Nanobody substitutions against a winged helix-turn-helix protein

The target was a winged helix-turn-helix domain-containing protein, with this sequence: MRYSGDWMSLVDDRILEYIHENESGSPKEIMEEGRLQYSRQHVARRCRKLAEKGLLKHLGNAVYMITNEGEAYLEGRLDTQNWVYINNGDGSATSGVEDSKSSSEEQES

The starting binder was a nanobody: QLQLVESGGGLVQAGGSMRLSCAASRNVIFDSMGWHRQAPGKQRELVAKIGTGGILYADSVKGRFTISRDNTKNTVYLQMNSLKVEDTAVYYCAAYNFASNQEYWGQGTQVTVSS

The two are predicted to dock like this:
């Protein structure tokens, strides 16, 4: 389950999914190869917004790649309205009570 | 495993400046670091974040606040300029480690802006 901010719409999810699957992407590639029902100009505007919000990184020449934040969003680990992280395990104990304190990070992956 | 200690809060006159510091107990170069605040009677809100996707500011502080990182000191700063009474809140430092999927919070520091 994703936690999308009010500033996001379905096109943003489609862009992030395409770039995540293809390692990188440009508005032209996303529109043409992703077979999205959006104009290249609309996709370009959303790519710029996603980069402004830190979910994409602009590499130059209109090419973008996904950031760790963008991956976290797609996996339901980042709320892009409040910019807080969500436990993606059971997700029920997100109060910050240090439930994972003393645990090794490598053992949690 | 990761402890965050905020400092630099206090009382400041409206229009003034203040710098908050968040010292981390380890290297946080690869963590997403941020500042959140909670005013009395309100929900905690993002102020600024620095991560792999760059820097993000809340609209209410954009142009007045600057987040920065000093990796040699494992410290994240929030420079707050042109302070307003509405900036009065407890400010919390937060870190998120993408490898362990763990979020860490500091204890908070009070910032009070008097008119």
């Amino acid at each position: 389950m994703r936690y999308s901010g009010d500033w996001m719409s379905l096109v943003d999810d489609r862009i992030l999914e395409y770039i995540h699957e293809n390692e990188s992407g440009s508005p032209k590639e996303i529109m043409e190869e992703g077979r999205l029902q959006y104009s290249r100009q609309h996709v370009a505007r959303r790519c710029r917004k996603l980069a402004e919000k830190g979910l994409l990184k602009h590499l130059g020449n209109a090419v973008y790649m996904i950031t760790n934040e963008g991956e976290a969003y797609l996996e339901g680990r980042l709320d892009t309205q409040n910019w807080v992280y969500i436990n993606n395990g059971d997700g029920s104990a997100t109060s910050g009570v240090e439930d994972s304190k003393s645990s090794s990070e490598e053992q949690e992956s | 495993q990761l402890q965050l200690v905020e400092s630099g809060g206090g009382l400041v006159q409206a229009g003034g400046s203040m710098r908050l510091s968040c010292a981390a107990s380890r290297n946080v170069i690869f963590d997403s670091m941020g500042w959140h605040r909670q005013a009395p009677g309100k929900q905690r809100e993002l102020v600024a974040k620095i991560g792999t996707g760059g820097i993000l500011y809340a609209d209410s502080v954009k142009g007045r606040f600057t987040i920065s990182r000093d990796n040699t000191k494992n410290t994240v700063y929030l420079q707050m300029n042109s302070l307003k009474v509405e900036d009065t809140a407890v400010y919390y430092c937060a870190a998120y480690n993408f490898a362990s999927n763990q979020e860490y919070w500091g204890q908070g520091t009070q910032v009070t802006v008097s008119s």

The site on the target included helical residues such as Lys53, Asn68 and Glu69, along with Arg77 and the Asn82 to Tyr85 stretch in loops. The nanobody met it with all three CDR loops and some framework. Numbering is sequential along each chain, with no antibody scheme applied. All structures and outcomes here were predicted by computer, and none was measured. Each variant was built on and compared with the working design, the best up to that point.

The first variant was Phe98His, in CDR3, where the phenylalanine lay against target Asn68, Glu69 and Tyr85. It ranked far worse, and no reliable pose emerged. The smaller, more polar ring probably filled this surface poorly.

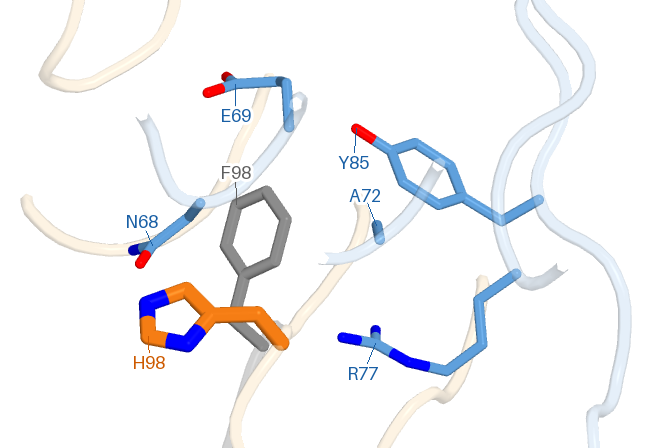
Phe98His on the earlier pose near target Asn68, Glu69 and Tyr85, with the old side chain gray, the new one orange and target residues blue. These views use one predicted model apiece and draw its polar contacts as dashes; the discussion ignores those that don't recur across predictions.

Lys49Asp replaced a CDR2 lysine that rested on target Trp83. This ranked far worse, leaving the binder's placement uncertain. Lysine can lay a long aliphatic chain and a positive charge against an indole ring, and aspartate presumably suffered for offering neither.

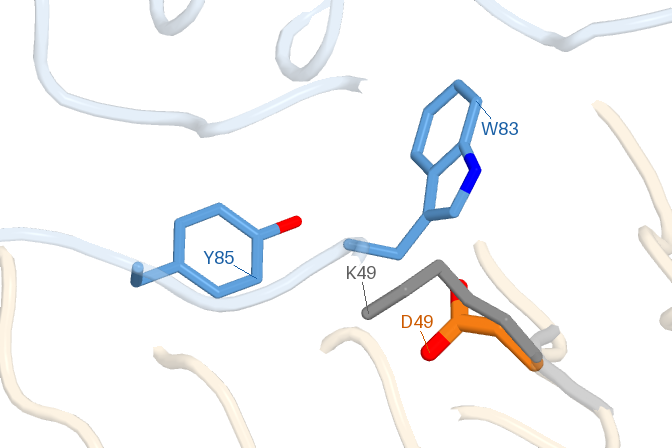
Lys49Asp on the earlier pose, with target Trp83 and Tyr85.

Ser32Arg+Tyr96Phe changed a CDR1 serine hydrogen-bonded to target Tyr85, and a CDR3 tyrosine that touched the same ring and hydrogen-bonded to target Arg77. The pair ranked far worse, without a dependable pose. Crowding by arginine or loss of either hydroxyl could have been responsible.

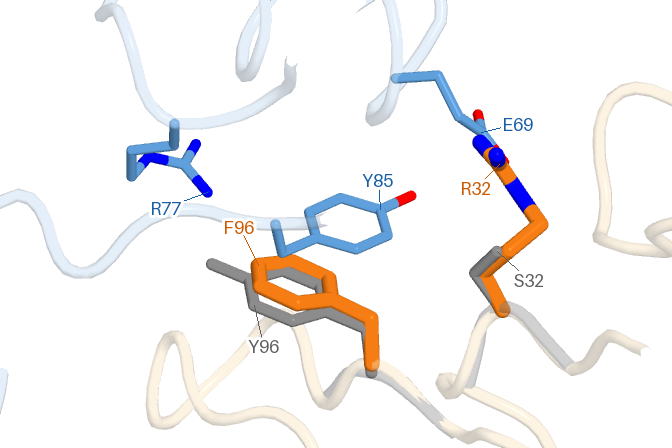
Ser32Arg+Tyr96Phe on the earlier pose, with target Glu69, Arg77 and Tyr85.

In Gly53Ala+Gln102Asn, the CDR2 glycine had made a backbone hydrogen bond to target Glu69, while the CDR3 glutamine had no consistent partner. The result was far worse, and the complex was poorly defined. A methyl group may have disturbed the CDR2 backbone, but neither substitution was tested alone.

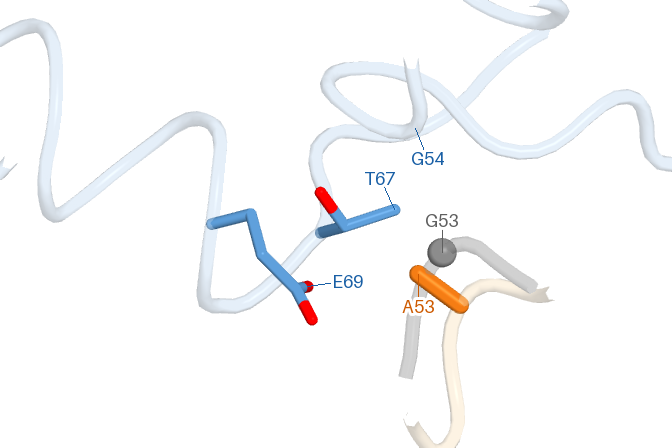
Gly53Ala on the earlier pose, with target Gly54, Thr67 and Glu69.

Gly51Asn added a small amide in CDR2, where glycine only grazed target Glu69. It ranked far worse and could not be placed with confidence. The amide may have been buried without suitable hydrogen-bonding partners.

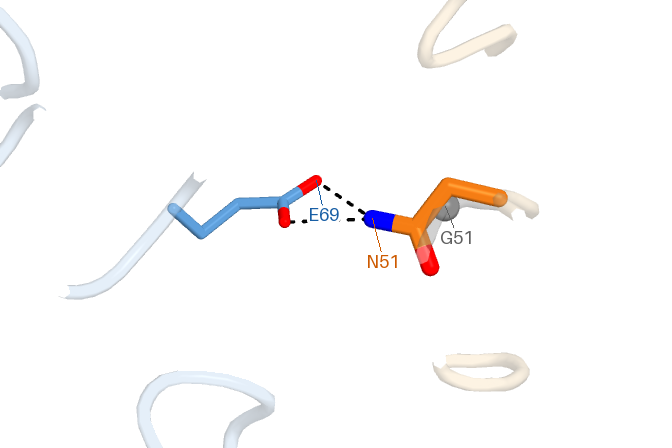
Gly51Asn beside target Glu69.

Gly51Leu put a hydrocarbon side chain at that same glancing contact with Glu69. It ranked better and became the working design. Leucine packed against target Gly54 and Glu69, and the pose shifted so that framework His36 met target Trp83 and hydrogen-bonded to its backbone. Binder Thr52 lost its contacts with target Asn68, and binder Gly53 its bond to Glu69. The new contacts apparently outweighed those losses.

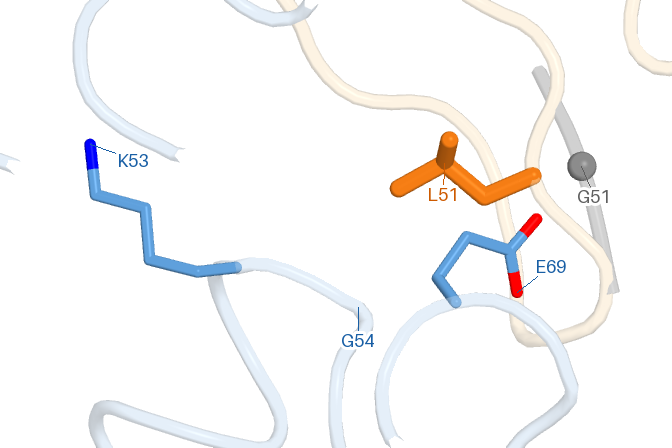
Gly51Leu with target Lys53, Gly54 and Glu69.

Next came Thr52His, at a CDR2 threonine that hydrogen-bonded to target Glu69 through both backbone and side chain. The variant ranked worse. Histidine leaned on target Asn68 and binder Ser32 regained a bond to target Tyr85, but both Glu69 bonds disappeared, as did the packing of binder His36 on Trp83. Releasing the carboxylate was probably the main cost.

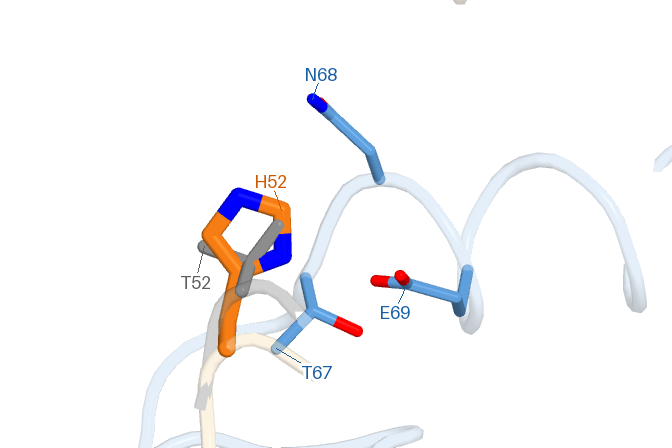
Thr52His with target Thr67, Asn68 and Glu69.

Gly53Val+Asn101Tyr replaced a glycine that by now had no lasting target contact and a CDR3 asparagine hydrogen-bonded to target Arg77. This ranked far better, and both substitutions were carried forward. Val53 reached target Lys57, and Tyr101 lay against Arg77. As the pose shifted, binder His36, Leu51 and Leu56 lost packing on target Trp83, Gly54 and Lys53, respectively. Both new residues plausibly helped by covering long basic side chains, though their shares could not be separated. Unlike the earlier alanine, valine arrived after position 53 had already lost its backbone bond.

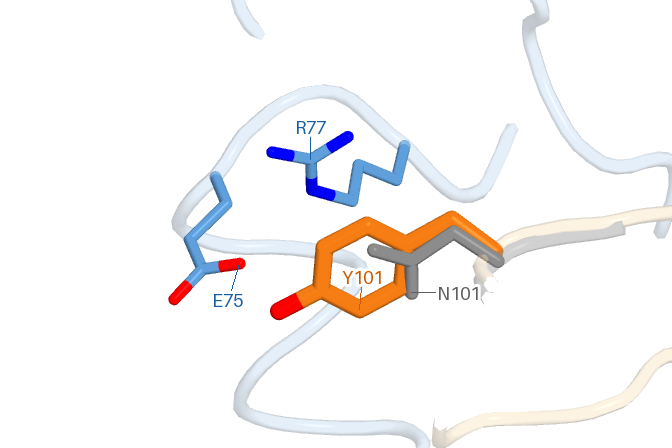
Asn101Tyr with target Glu75 and Arg77.

Leu51Gln exchanged the leucine resting on target Glu69 for an amide of similar size. It ranked worse, although in a shifted pose glutamine kept that packing and added a hydrogen bond to the backbone of target Lys53. The bond may not have repaid the cost of stripping water from the amide.

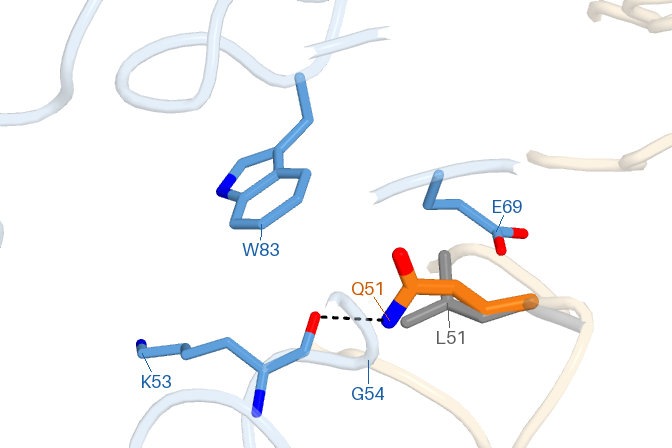
Leu51Gln with target Lys53, Gly54 and Glu69, the old binder laid onto the new pose.

Tyr96Val+Tyr101Lys changed two CDR3 rings, which sat against target Tyr85 and Arg77, respectively. The ranking was far worse, with no trustworthy pose. Valine may have been too short to reach Tyr85, and lysine may have been repelled by Arg77; either could account for it.

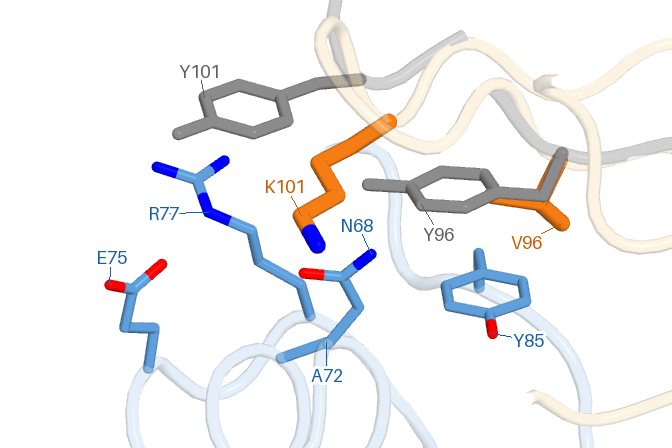
Tyr96Val+Tyr101Lys on the earlier pose, with target Glu75, Arg77 and Tyr85.

Glu103Phe altered a CDR3 glutamate that packed against target Tyr85 and hydrogen-bonded to its backbone. This one ranked worse. The pose moved, phenylalanine touched target Tyr85, Ile86 and Asn87, and binder Lys49 gained a bond to the Trp83 backbone. Broader packing seemingly did not replace the lost hydrogen bond to Tyr85.

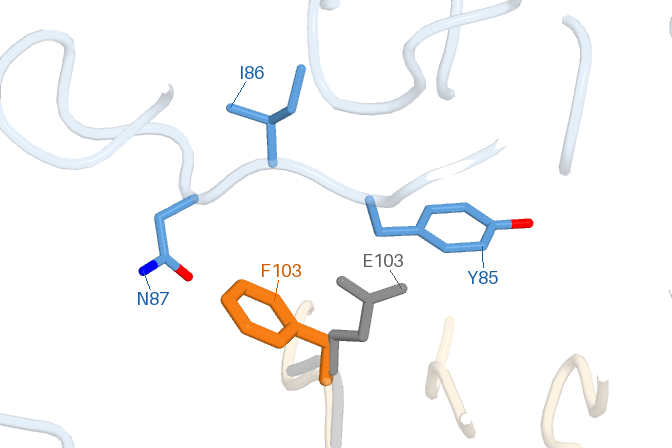
Glu103Phe with target Tyr85, Ile86 and Asn87, the old binder laid onto the new pose.

Thr52Ser removed a methyl group from the threonine that made two hydrogen bonds to target Glu69. The ranking was essentially unchanged, so threonine stayed. Serine preserved both bonds despite a shift in pose, suggesting that the hydroxyl mattered more than the methyl.

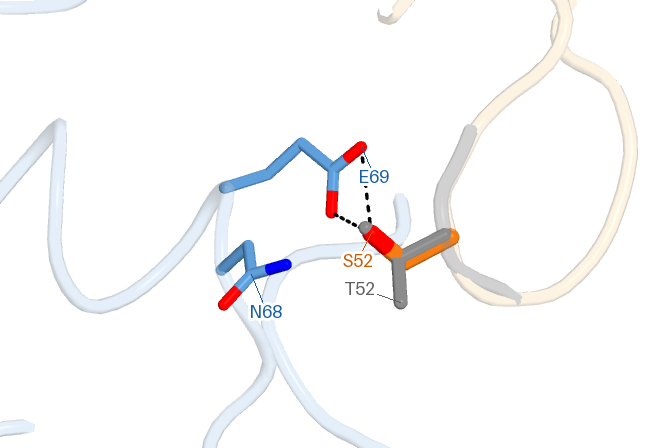
Thr52Ser with target Asn68 and Glu69, the old binder laid onto the new pose.

Tyr96Phe+Phe98Pro changed two rings that touched target Tyr85, the second also contacting Asn68 and Glu69. It ranked far worse. Phe96 still met Tyr85, but Pro98 had no stable contact. In the altered pose, binder Lys49 left target Trp83, binder His36 engaged target Asn82 and Val84, and binder Lys62 formed a salt bridge with target Glu52. The contacts made proline the likelier cause, although it was not tested separately.

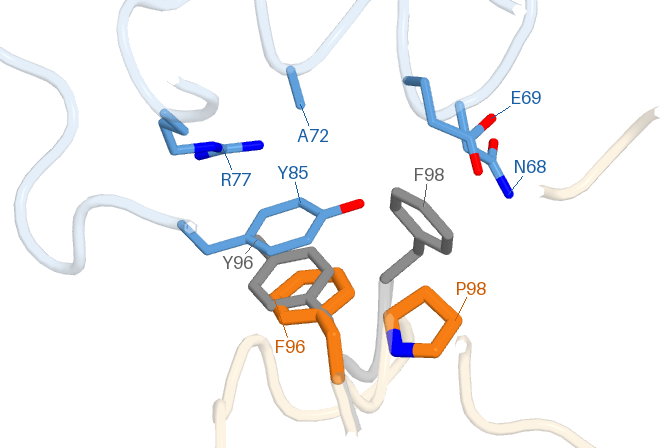
Tyr96Phe+Phe98Pro with target Asn68, Glu69, Arg77 and Tyr85.

Lys49Phe put an aromatic ring in place of the lysine lying on target Trp83. The outcome was far worse, with no convincing placement. Taken with the aspartate result, this suggested a need for lysine's flexible reach, its charge, or both.

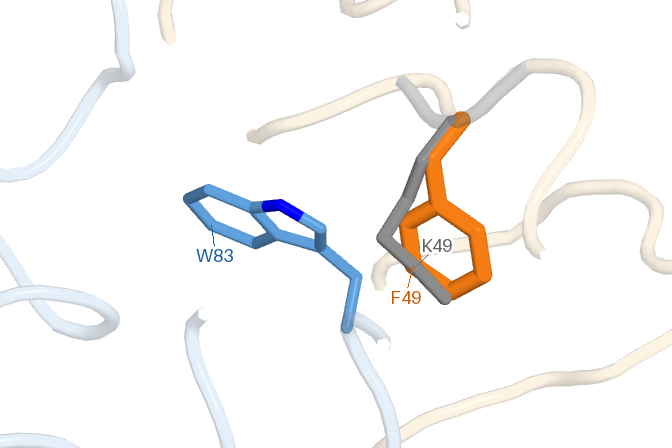
Lys49Phe on the earlier pose, beside target Trp83.

Glu103Asn revisited the glutamate that touched target Tyr85 and bonded to its backbone. It ranked about the same and was not adopted. Asparagine kept both interactions, though the pose shifted and framework Trp105 lost contact with target Val84. Hydrogen bonding thus appeared more important here than negative charge.

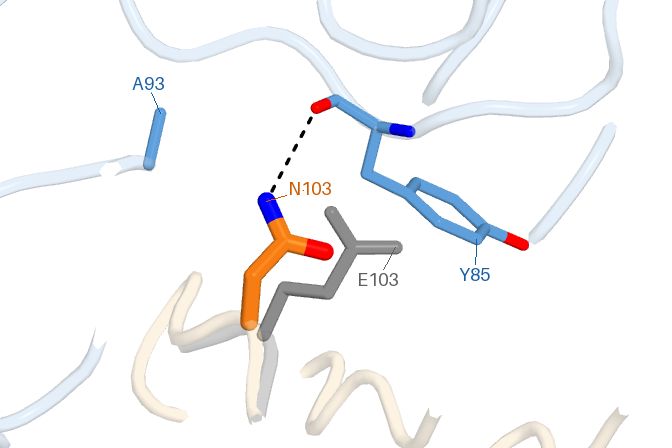
Glu103Asn with target Tyr85 and Ala93, the old binder laid onto the new pose.

Leu51Glu+Tyr96Arg introduced charges where the binder packed against target Glu69 and Tyr85, respectively. This pair ranked far worse and yielded no reliable complex. Glutamate could have repelled Glu69, and arginine could have fitted poorly near target Tyr85 and Arg77, but the two effects were confounded.

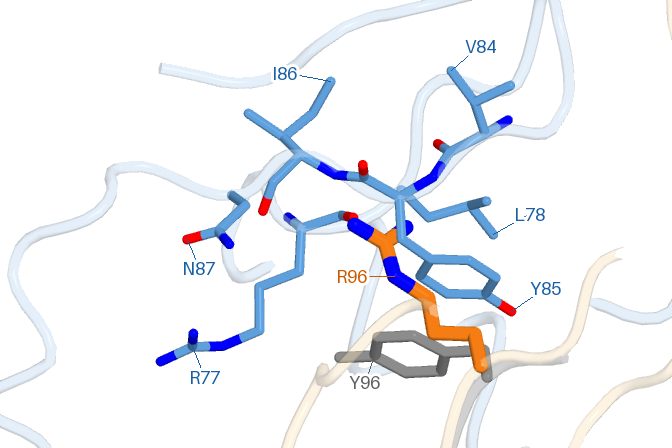
Tyr96Arg on the earlier pose, with target Arg77, Val84 and Tyr85.

Leu51Lys placed a positive charge where leucine touched target Glu69. It ranked far worse, and the pose was too uncertain to assign contacts. A salt bridge might have seemed likely, but the series at this position pointed to a preference for nonpolar packing.

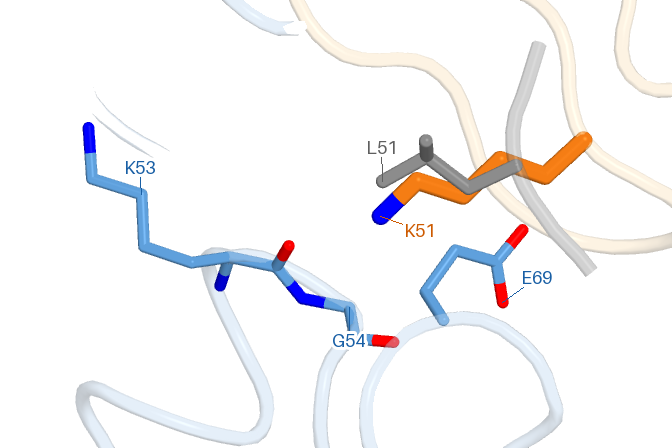
Leu51Lys on the earlier pose, with target Lys53, Gly54 and Glu69.

Val28Ile enlarged a CDR1 residue that had no persistent contact with the target. The ranking barely moved, and valine was retained. Isoleucine likewise stayed clear of the target, which probably explained the indifference.

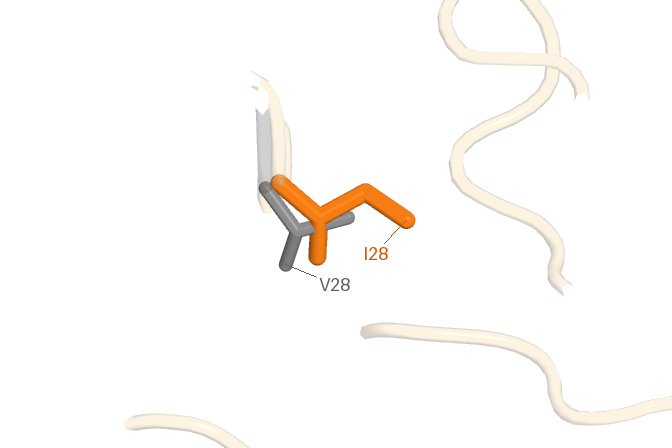
Val28Ile, the old binder laid onto the new pose, with no target residue close enough to draw.

The best design overall was Gly51Leu+Gly53Val+Asn101Tyr, which ranked far better than the start and had a confidently predicted interface. Its sequence was: QLQLVESGGGLVQAGGSMRLSCAASRNVIFDSMGWHRQAPGKQRELVAKILTVGILYADSVKGRFTISRDNTKNTVYLQMNSLKVEDTAVYYCAAYNFASYQEYWGQGTQVTVSS

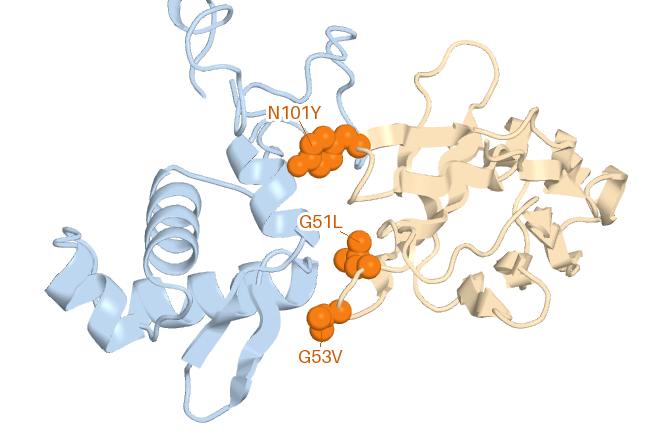
The final complex, with the target pale blue, the binder pale orange and the side chains from Gly51Leu+Gly53Val+Asn101Tyr as orange spheres.

Overall, the predictions favored a binder that surrounded target Glu69 with a nonpolar leucine at position 51, a small hydroxyl residue at 52 and phenylalanine at 98, which also reached Asn68 and Tyr85. Target Tyr85 was further held by Tyr96, never varied alone, and by a hydrogen-bonding side chain at 103, either glutamate or asparagine. Target Trp83 was best served by lysine at 49, alongside binder His36, Leu46 and Leu56, while binder Trp105 covered target Val84. Val53 and Tyr101 were favored as a pair, presenting aliphatic and aromatic surfaces to target Lys57 and Arg77.

The predictions argued against polar or charged residues at 51, aspartate or phenylalanine at 49, and giving up Phe98. They also disfavored trading the hydrogen bonds at 52 or 103 for a bulky ring, even when that ring found contacts of its own.